Reading a minibinder's interface with glucosamine-6-phosphate deaminase

The target is glucosamine-6-phosphate deaminase from Latilactobacillus sakei subsp. sakei. Its site, built mostly from helices and loops, mixes aromatic rings with polar groups.

Target sequence: MKIIKVKDQVEGGQKGFEIFKEGLANDAKVFGLATGSSPIKFYETVVASDLDFTNCTSVNLDEYVGLSADNSQSYHYFMKENLFNKKPFAKSYLPNGLASDIPAELKRYDQVIADNPVDIQILGIGQNGHIGFNEPGAAFDSNTQEVQLTESTIKANARFFENEADVPTKAISMGIGSILKAKKIVLFAYGESKAEAIKGTVEGPQTTDVPASALQLHDDVTIIVDEAAASLLSK

Starting minibinder, 84 residues: SDDANLSPAQKRARREGQKAKAMSFFRFMAMGMTDDQALAFLRLKREEAIAILRDEGGKLTGDERVYHTEVITVAEEPIRKDQQ

Computed backbone of the complex, before any changes:
Amino acid sequence: MKIIKVKDQVEGGQKGFEIFKEGLANDAKVFGLATGSSPIKFYETVVASDLDFTNCTSVNLDEYVGLSADNSQSYHYFMKENLFNKKPFAKSYLPNGLASDIPAELKRYDQVIADNPVDIQILGIGQNGHIGFNEPGAAFDSNTQEVQLTESTIKANARFFENEADVPTKAISMGIGSILKAKKIVLFAYGESKAEAIKGTVEGPQTTDVPASALQLHDDVTIIVDEAAASLLSK
Amino acid sequence: SDDANLSPAQKRARREGQKAKAMSFFRFMAMGMTDDQALAFLRLKREEAIAILRDEGGKLTGDERVYHTEVITVAEEPIRKDQQ
């Protein structure tokens, strides 16, 4: 693993942008994308740039079950607002949260990944070390799965829904095995709340208790962290 | 600005679209925050939107003005509940 320490999220976004720019110059075509707060400054930097993805493909990690692409709480909506509307790709793939046959959708998304091997995958990380919706206990050889959301995630999300019945309880996520197939992985983590997860990921044992520790199995991982998120690393 | 030329339905569609943007922004920025952190974040963003409308309102497009108005609206319900 390569560790890049940055001053803040703006510098971290710039470092991620330089990796994407170099990738495009070296014929990267398929980009694995993530949602959440961690990649926002990276996306802002990409949007402000002259990078052109119109001959490229994007593949997102995950999506909630039960939300349409137009719902403000969907990952489809997040990607449109933060990237795709200003930097369109030739094709963009996300799991279909409204699929009527979830097992068939899982197979479809695994076929999307097989047909579109990811050149550069970006990741965030949860405080518990999750990547995508691969929570503690997830198998390192997993493919696309339907995942039950934790009670704490459902509760935290509930404030953004008018009706509690509309709060997602499940998601569709790329498995860790699928994430590890990317040629290059770039992970963003900021703030002290990520410090334990980053220590476990970089310096801890390979364990399903820290899902991101599976990244130790990969040959080309870059971890972009601020000082707070790196604060428990021994260097 | 073409605000004065919009029908009531067009104004409602603009407001609803900008509300959706604000709601998406708040959820994704607040992911992983405690309730206290999320509330402090909402207060900060509400005050920023008020200041933008007050100080830069003449420079904003119609969409931008409506966006910042909806940031205030979306933030106010959690803030009001905390103050009860």

The binder's first helix lies along target Tyr64, Tyr75, Tyr77, Phe78 and Phe160, with target Ser72 and Gln73 supplying hydrogen bonds and target Arg159 a positive charge. Every structure and outcome here is computed, and none is measured at the bench. Each mutant is compared with the parent, the best design so far, and its changes are kept only if it becomes the new parent.

We begin with p.Ala20Leu/p.Ser24Met/p.Ala38Trp. In the binder's first helix, Ala20 and Ser24 rest on target Tyr77, and the serine hydrogen-bonds to the backbone of target Ser72. Ala38, in the second helix, grazes target Arg159. Is this mutant a tighter or a looser binder than the parent?

Prediction: Far looser. No reliable bound arrangement emerges. Three larger side chains may crowd the interface, but their effects cannot be separated.

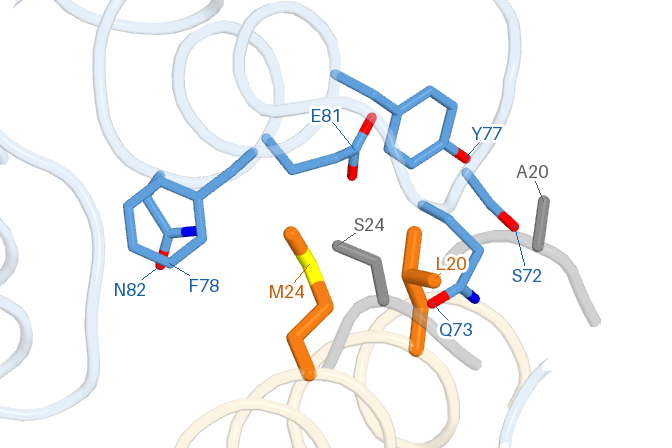
Changes p.Ala20Leu/p.Ser24Met near target Ser72 and Tyr77, with old side chains gray, new ones orange and target residues blue. The close-ups each come from a single predicted structure, whose polar contacts are dashed; only those that persist from model to model count as bonds in the text.

Binder Gly32, in a loop, hydrogen-bonds through its backbone to target Gln127, while Asp35 in the second helix forms a salt bridge with target Arg159. Would we expect p.Gly32Gln/p.Asp35Gln to bind less well than the parent?

Prediction: Yes, weaker binding is expected. The binder's placement is uncertain. Glutamine has neither glycine's backbone freedom nor aspartate's charge, and either loss could matter.

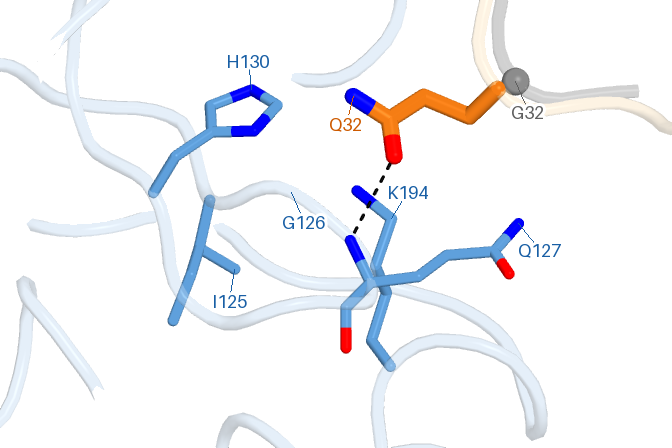
Change p.Gly32Gln near target Gln127, His130 and Lys194.

Now take p.Ser24Thr alone, at the serine that sits against target Ser72 and Tyr77. Would it help or hurt the interaction?

Prediction: Hurt, and badly. The model finds no convincing complex. Threonine keeps the hydroxyl and adds only a methyl group, which suggests that this spot has little room for a branched side chain.

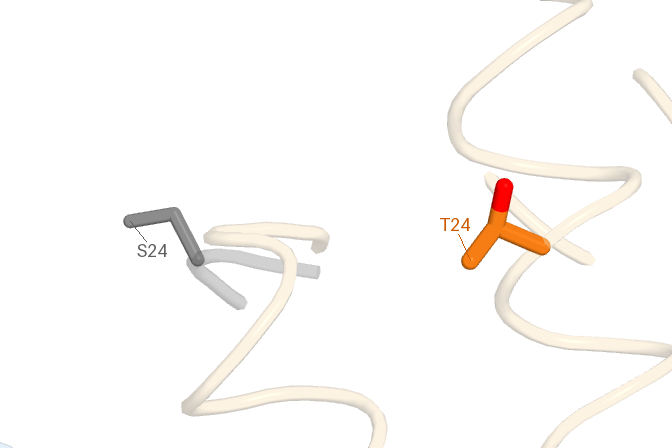
Change p.Ser24Thr, with the parent laid onto the mutant's pose.

Binder Met23 makes a backbone hydrogen bond to target Gln73, and binder Phe28 nestles among target Thr35, Tyr75 and Phe78. How should p.Met23Phe/p.Phe28Gln rank against the parent?

Prediction: Far below it. There is no dependable structure to inspect. Trading a ring for a polar amide in an aromatic patch is a plausible cause, though the new phenylalanine may contribute.

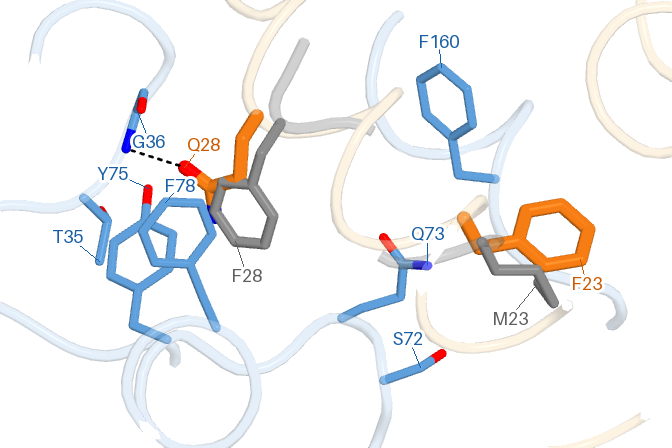
Changes p.Met23Phe/p.Phe28Gln with target Thr35, Gln73, Tyr75 and Phe78.

Suppose we introduce p.Ser24Tyr, again replacing the serine bonded to the backbone of target Ser72. What happens to binding?

Prediction: It falls sharply. The binder has no well-defined position. Methionine, threonine and tyrosine are all larger than serine, so lack of space would fit all three results.

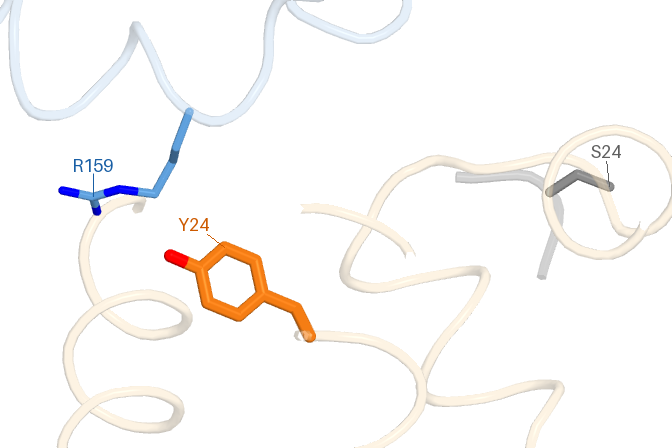
Change p.Ser24Tyr and target Arg159, with the parent laid onto the mutant's pose.

The backbone of binder Lys21 hydrogen-bonds to target Tyr77, and Met31 in the binder's loop brushes target Gly36 and Tyr75. Does p.Lys21Arg/p.Met31Pro bind more tightly or more loosely?

Prediction: Much more loosely. The contacts cannot be read with confidence. Arginine preserves the charge, so proline's constraint on the loop is the likelier suspect, although it is not tested alone.

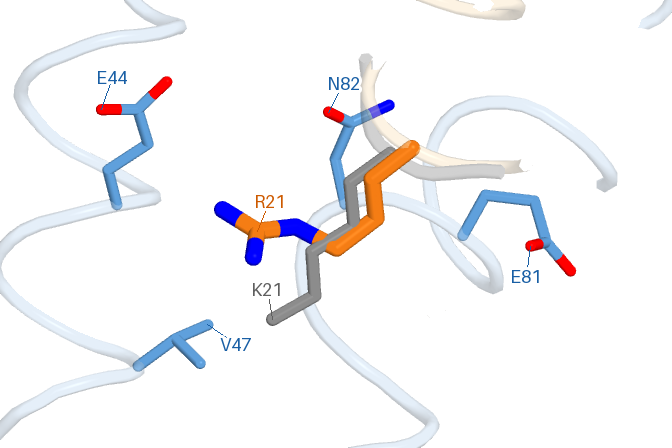
Change p.Lys21Arg near target Glu44 and Glu81, with the parent laid onto the mutant's pose.

Binder Arg27 hydrogen-bonds to target Tyr64 and Gln73 and lies against target Phe160, while binder Gly32 bonds to target Gln127. Should we anticipate weaker binding from p.Arg27Asn/p.Gly32Leu?

Prediction: Yes, weaker. With no trustworthy pose, we can only infer that asparagine falls short of arginine's partners or that leucine strains the loop.

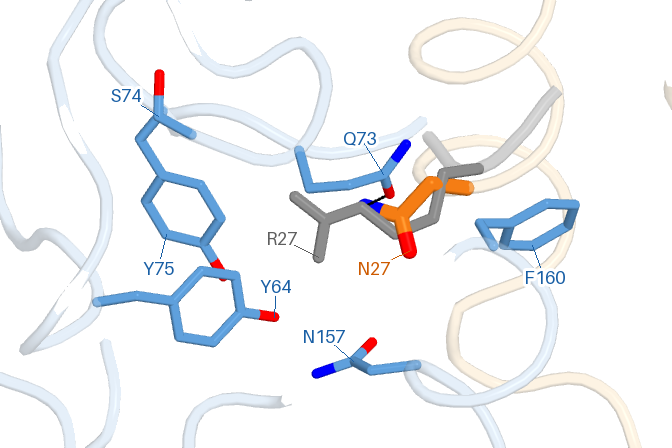
Change p.Arg27Asn among target Tyr64, Gln73, Asn157 and Phe160.

Consider p.Met23Lys/p.Phe26Leu/p.Arg27Phe, all in the first helix. Binder Met23 bonds to target Gln73, Phe26 leans on target Phe160, and Arg27 reaches both of these and target Tyr64. Do the changes help or hurt?

Prediction: They hurt greatly. No clear docking is found. Phenylalanine cannot supply arginine's side-chain hydrogen bonds, which may be part of the cost.

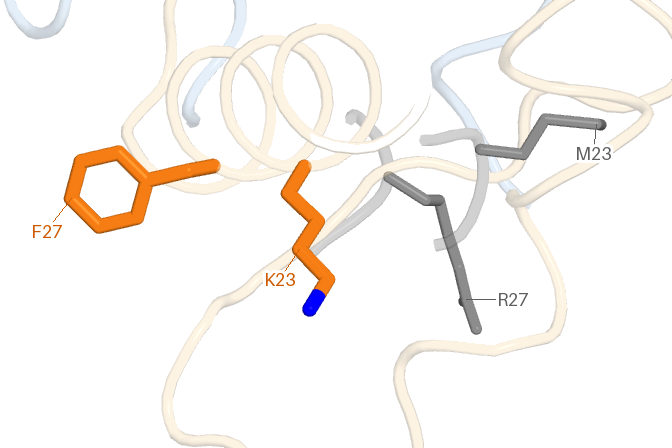
Changes p.Met23Lys/p.Arg27Phe, with the parent laid onto the mutant's pose.

Pro78, in the binder's third helix, has no lasting contact with the target. Where does p.Pro78Leu rank against the parent?

Prediction: Above it, and this mutant becomes the parent. Leu78 settles against target Arg159 and Phe160. Binder Met23 also reaches target Phe160, and binder Lys81 lies along target Arg159 and hydrogen-bonds to its backbone. Leucine probably offers both a nonpolar surface and a more regular helix than proline allows.

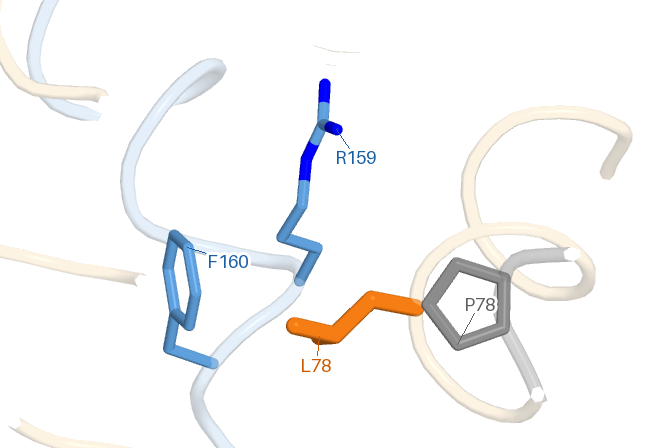
Change p.Pro78Leu beside target Arg159 and Phe160.

Binder Ala20 and Lys21 meet target Tyr77, and binder Lys81 bonds to the target backbone at Arg159 and Phe161. What happens to binding with p.Ala20Ser/p.Lys21Tyr/p.Lys81Asp?

Prediction: It drops steeply. Tyr21 keeps the backbone bond and touches target Glu81, but Ser20 only skims the target and Asp81 makes no steady contact. Binder Leu78 and Asp82 let go of target Arg159, and binder Arg27 loses a bond to target Asn157. A loosened third helix may explain much of this.

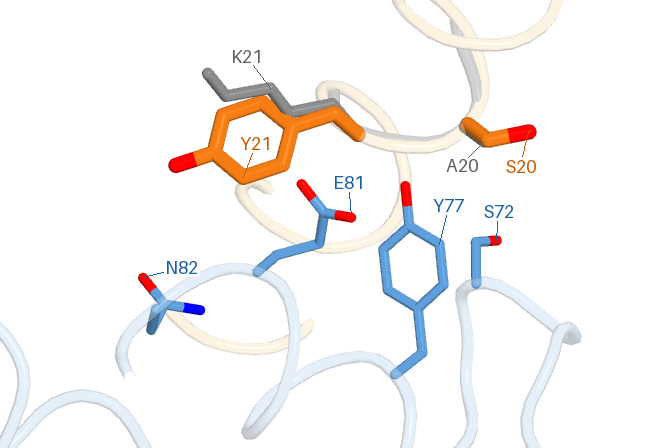
Changes p.Ala20Ser/p.Lys21Tyr near target Ser72, Tyr77 and Glu81.

In this parent, Arg27 hydrogen-bonds to target Tyr64 and Asn157, while Thr69 and Thr73 in the binder's third helix have no steady target partner. Is p.Arg27His/p.Thr69Glu/p.Thr73Leu tighter or looser?

Prediction: Far tighter, and all three changes pass into the new parent. His27 hydrogen-bonds to target Tyr64 and Gln73 and fits against target Asn157 and Phe160. Binder Phe28 gains contact with target Gln73 and Ser74, and binder Met31 with target Tyr75, though binder Met29 leaves target Ile40. A compact polar ring may seat the helix better, but the other two changes could act through the binder's fold.

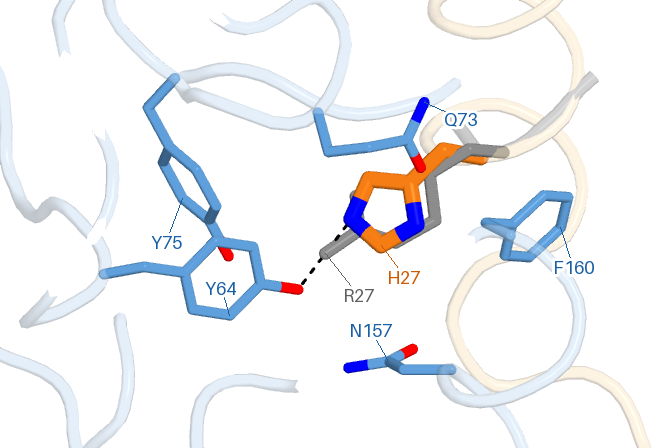
Change p.Arg27His among target Tyr64, Gln73, Asn157 and Phe160.

Binder Met23 now touches target Phe160 as well as bonding to target Gln73. Would p.Met23Glu help or hurt?

Prediction: Neither, really, so the parent stands. Glu23 exchanges those contacts for a hydrogen bond to target Ser72. Binder Phe28 gains a backbone bond to target Ser37 and binder Met29 regains target Ile40, while binder Met31 leaves target Tyr75. Gains and losses appear to cancel.

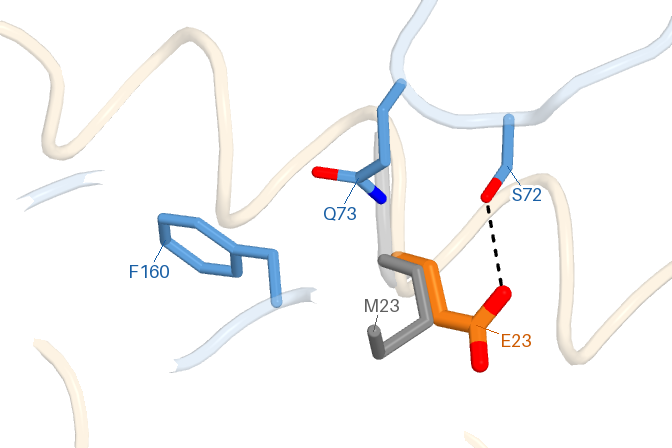
Change p.Met23Glu with target Ser72, Gln73 and Phe160.

Binder Gly17, Phe26 and Ala38 make only glancing contact with target Tyr77, Phe160 and Arg159, respectively. How should we rank p.Gly17Met/p.Phe26Val/p.Ala38Trp?

Prediction: Level with the parent. Met17 stays peripheral, Val26 meets target Phe160, and Trp38 covers target Arg159 and Phe160. Shifts elsewhere may offset the added packing, as binder His27 swaps its bond to target Tyr64 for one to Asn157 and binder Met31 slips off target Tyr75. Tryptophan's acceptance here hints that the first mutant's trouble lies in its other changes.

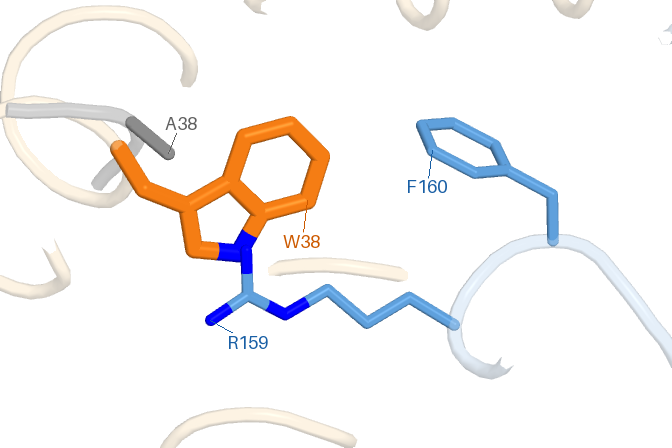
Change p.Ala38Trp beside target Arg159 and Phe160.

Binder Met29 rests on target Ser37, and Gln37 in the binder's second helix just reaches target Gln127 and Ser193. If we make p.Met29Gln/p.Gln37Asn, what happens to binding?

Prediction: It decreases. Gln29 contacts target Ile40, Asn37 has no stable partner, and binder Asp82 loses its salt bridge to target Arg159. An amide may suit the nonpolar isoleucine poorly, though asparagine's shorter reach could also count.

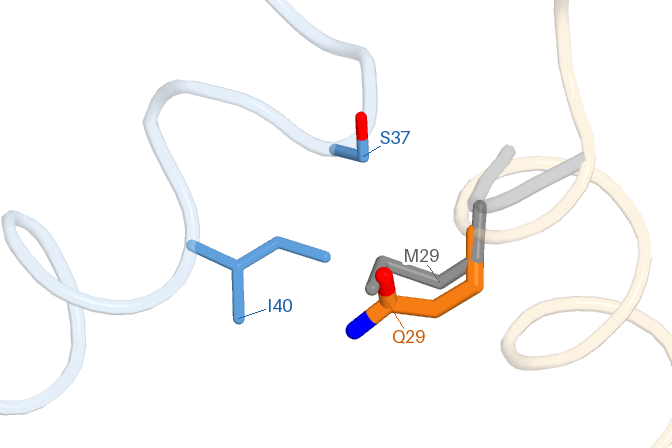
Change p.Met29Gln near target Ser37 and Ile40.

Binder Asp35 and Asp82 both form salt bridges with target Arg159. Would we expect p.Asp35Tyr/p.Asp82Glu to bind less well?

Prediction: No, comparable binding is expected, and the parent stays. Tyr35 makes no steady contact, but Glu82 keeps its salt bridge and also lies against the arginine. One acidic partner may be enough.

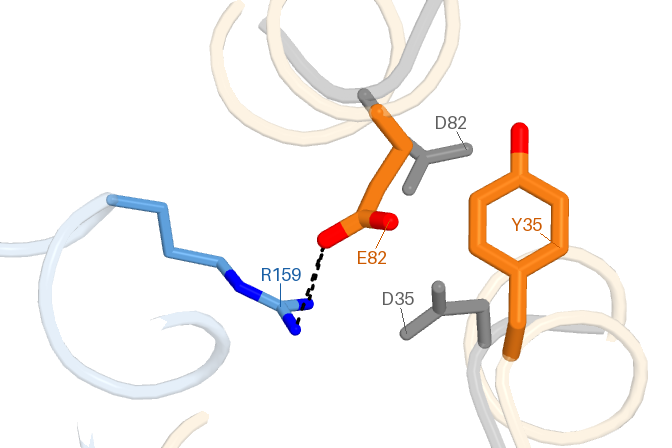
Changes p.Asp35Tyr/p.Asp82Glu with target Arg159.

Binder Gly17 grazes target Tyr77, His27 bonds to target Tyr64 and Gln73, and Met29 touches target Ser37. Does p.Gly17Arg/p.His27Phe/p.Met29Ala tighten or loosen binding?

Prediction: It loosens it. Phe27 keeps histidine's neighbours without its hydrogen bonds, while Arg17 and Ala29 hardly reach the target. Binder Ala20 and Lys21 lose their hold on target Tyr77, and binder Met23 its bond to target Gln73. Both mutants carrying Phe27 fare poorly, suggesting that a ring alone is insufficient, though neither isolates it.

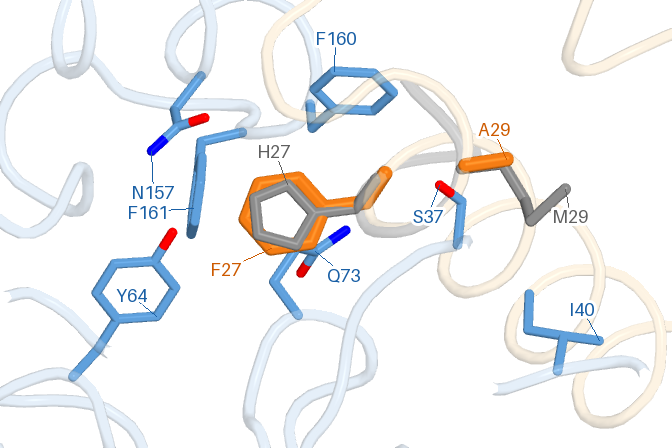
Changes p.His27Phe/p.Met29Ala with target Ser37, Tyr64, Gln73 and Phe160.

In the binder's first helix, Gly17 and Ala30 lightly brush target Tyr77 and Phe160, respectively. Would p.Gly17Arg/p.Ala30Leu help or hurt?

Prediction: Help, slightly, and both changes join the parent. Arg17 remains at the margin, while Leu30 presses on target Arg159. Binder Asp35 and Asp82 lose their salt bridges to that arginine, and binder Phe28 leaves target Gln73. Nonpolar packing may narrowly outweigh these losses, but leucine is not tested alone.

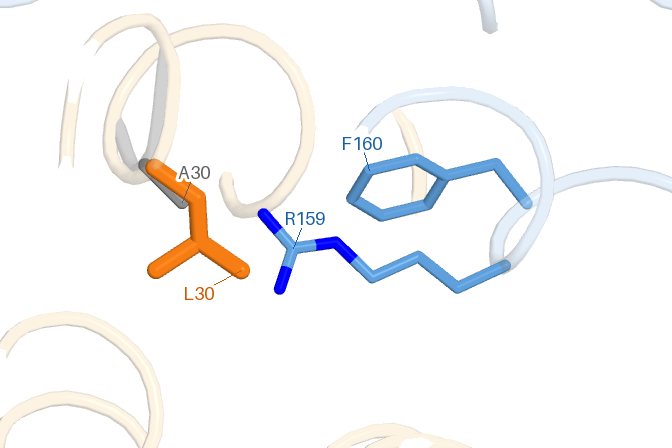
Change p.Ala30Leu beside target Arg159 and Phe160.

Met31, in the binder's loop, lies against target Tyr75. Where should p.Met31Lys rank?

Prediction: Level with the parent, so it is not kept. Lys31 preserves that contact and adds hydrogen bonds to target Tyr64 and Tyr75. These may only repay the cost of taking a charged group partly out of water.

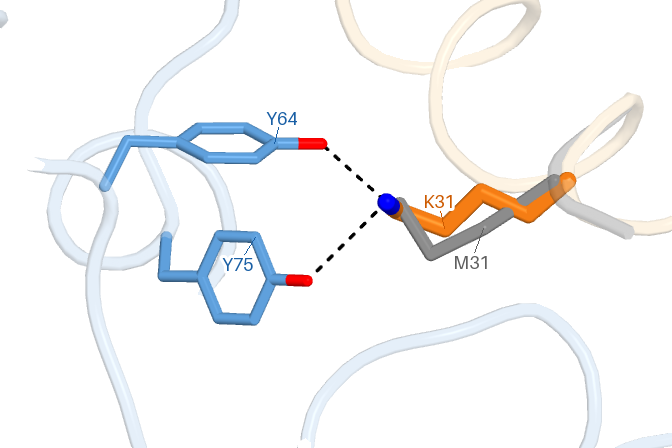
Change p.Met31Lys with target Tyr64 and Tyr75.

The best design overall is p.Gly17Arg/p.Arg27His/p.Ala30Leu/p.Thr69Glu/p.Thr73Leu/p.Pro78Leu. It is predicted to bind far better than the start, with a confidently modelled interface.

Final sequence: SDDANLSPAQKRARRERQKAKAMSFFHFMLMGMTDDQALAFLRLKREEAIAILRDEGGKLTGDERVYHEEVILVAEELIRKDQQ

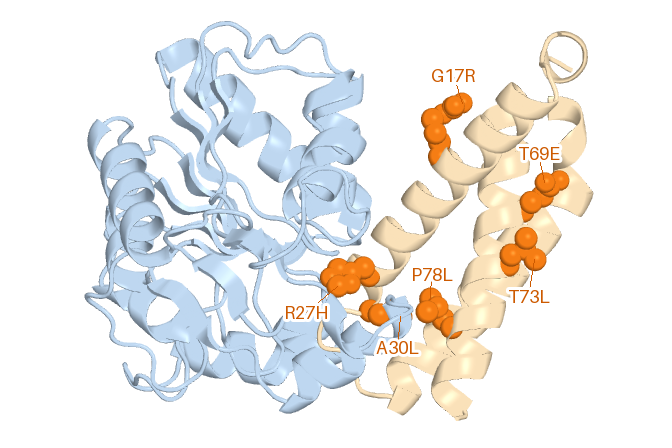
The final complex, with the target pale blue, the binder pale orange and side chains that differ from the start as orange spheres.

So what does this target want? The predictions favor a first helix with small residues facing target Tyr77: Ala20 and, most clearly, Ser24. They favor Phe28 against target Tyr75 and Phe78, Met29 by target Ile40, and a hydrogen-bonding ring, His27, between target Tyr64 and Gln73, followed by Gly32 in the binder's loop. Apart from Ser24, these preferences rest on combined changes.

Around target Arg159 and Phe160, the predictions favor nonpolar packing from binder Leu78 and, more tentatively, Leu30, with binder Lys81 reaching the target backbone. Binder positions 23, 26, 31, 35 and 38 accept some variation, and extra contacts there need not improve predicted binding. The clearest thing to avoid is a larger residue at binder position 24. With less certainty, the predictions also discourage phenylalanine or asparagine at 27, glutamine at 28 or 29, proline at 31, replacing Gly32, and aspartate at 81.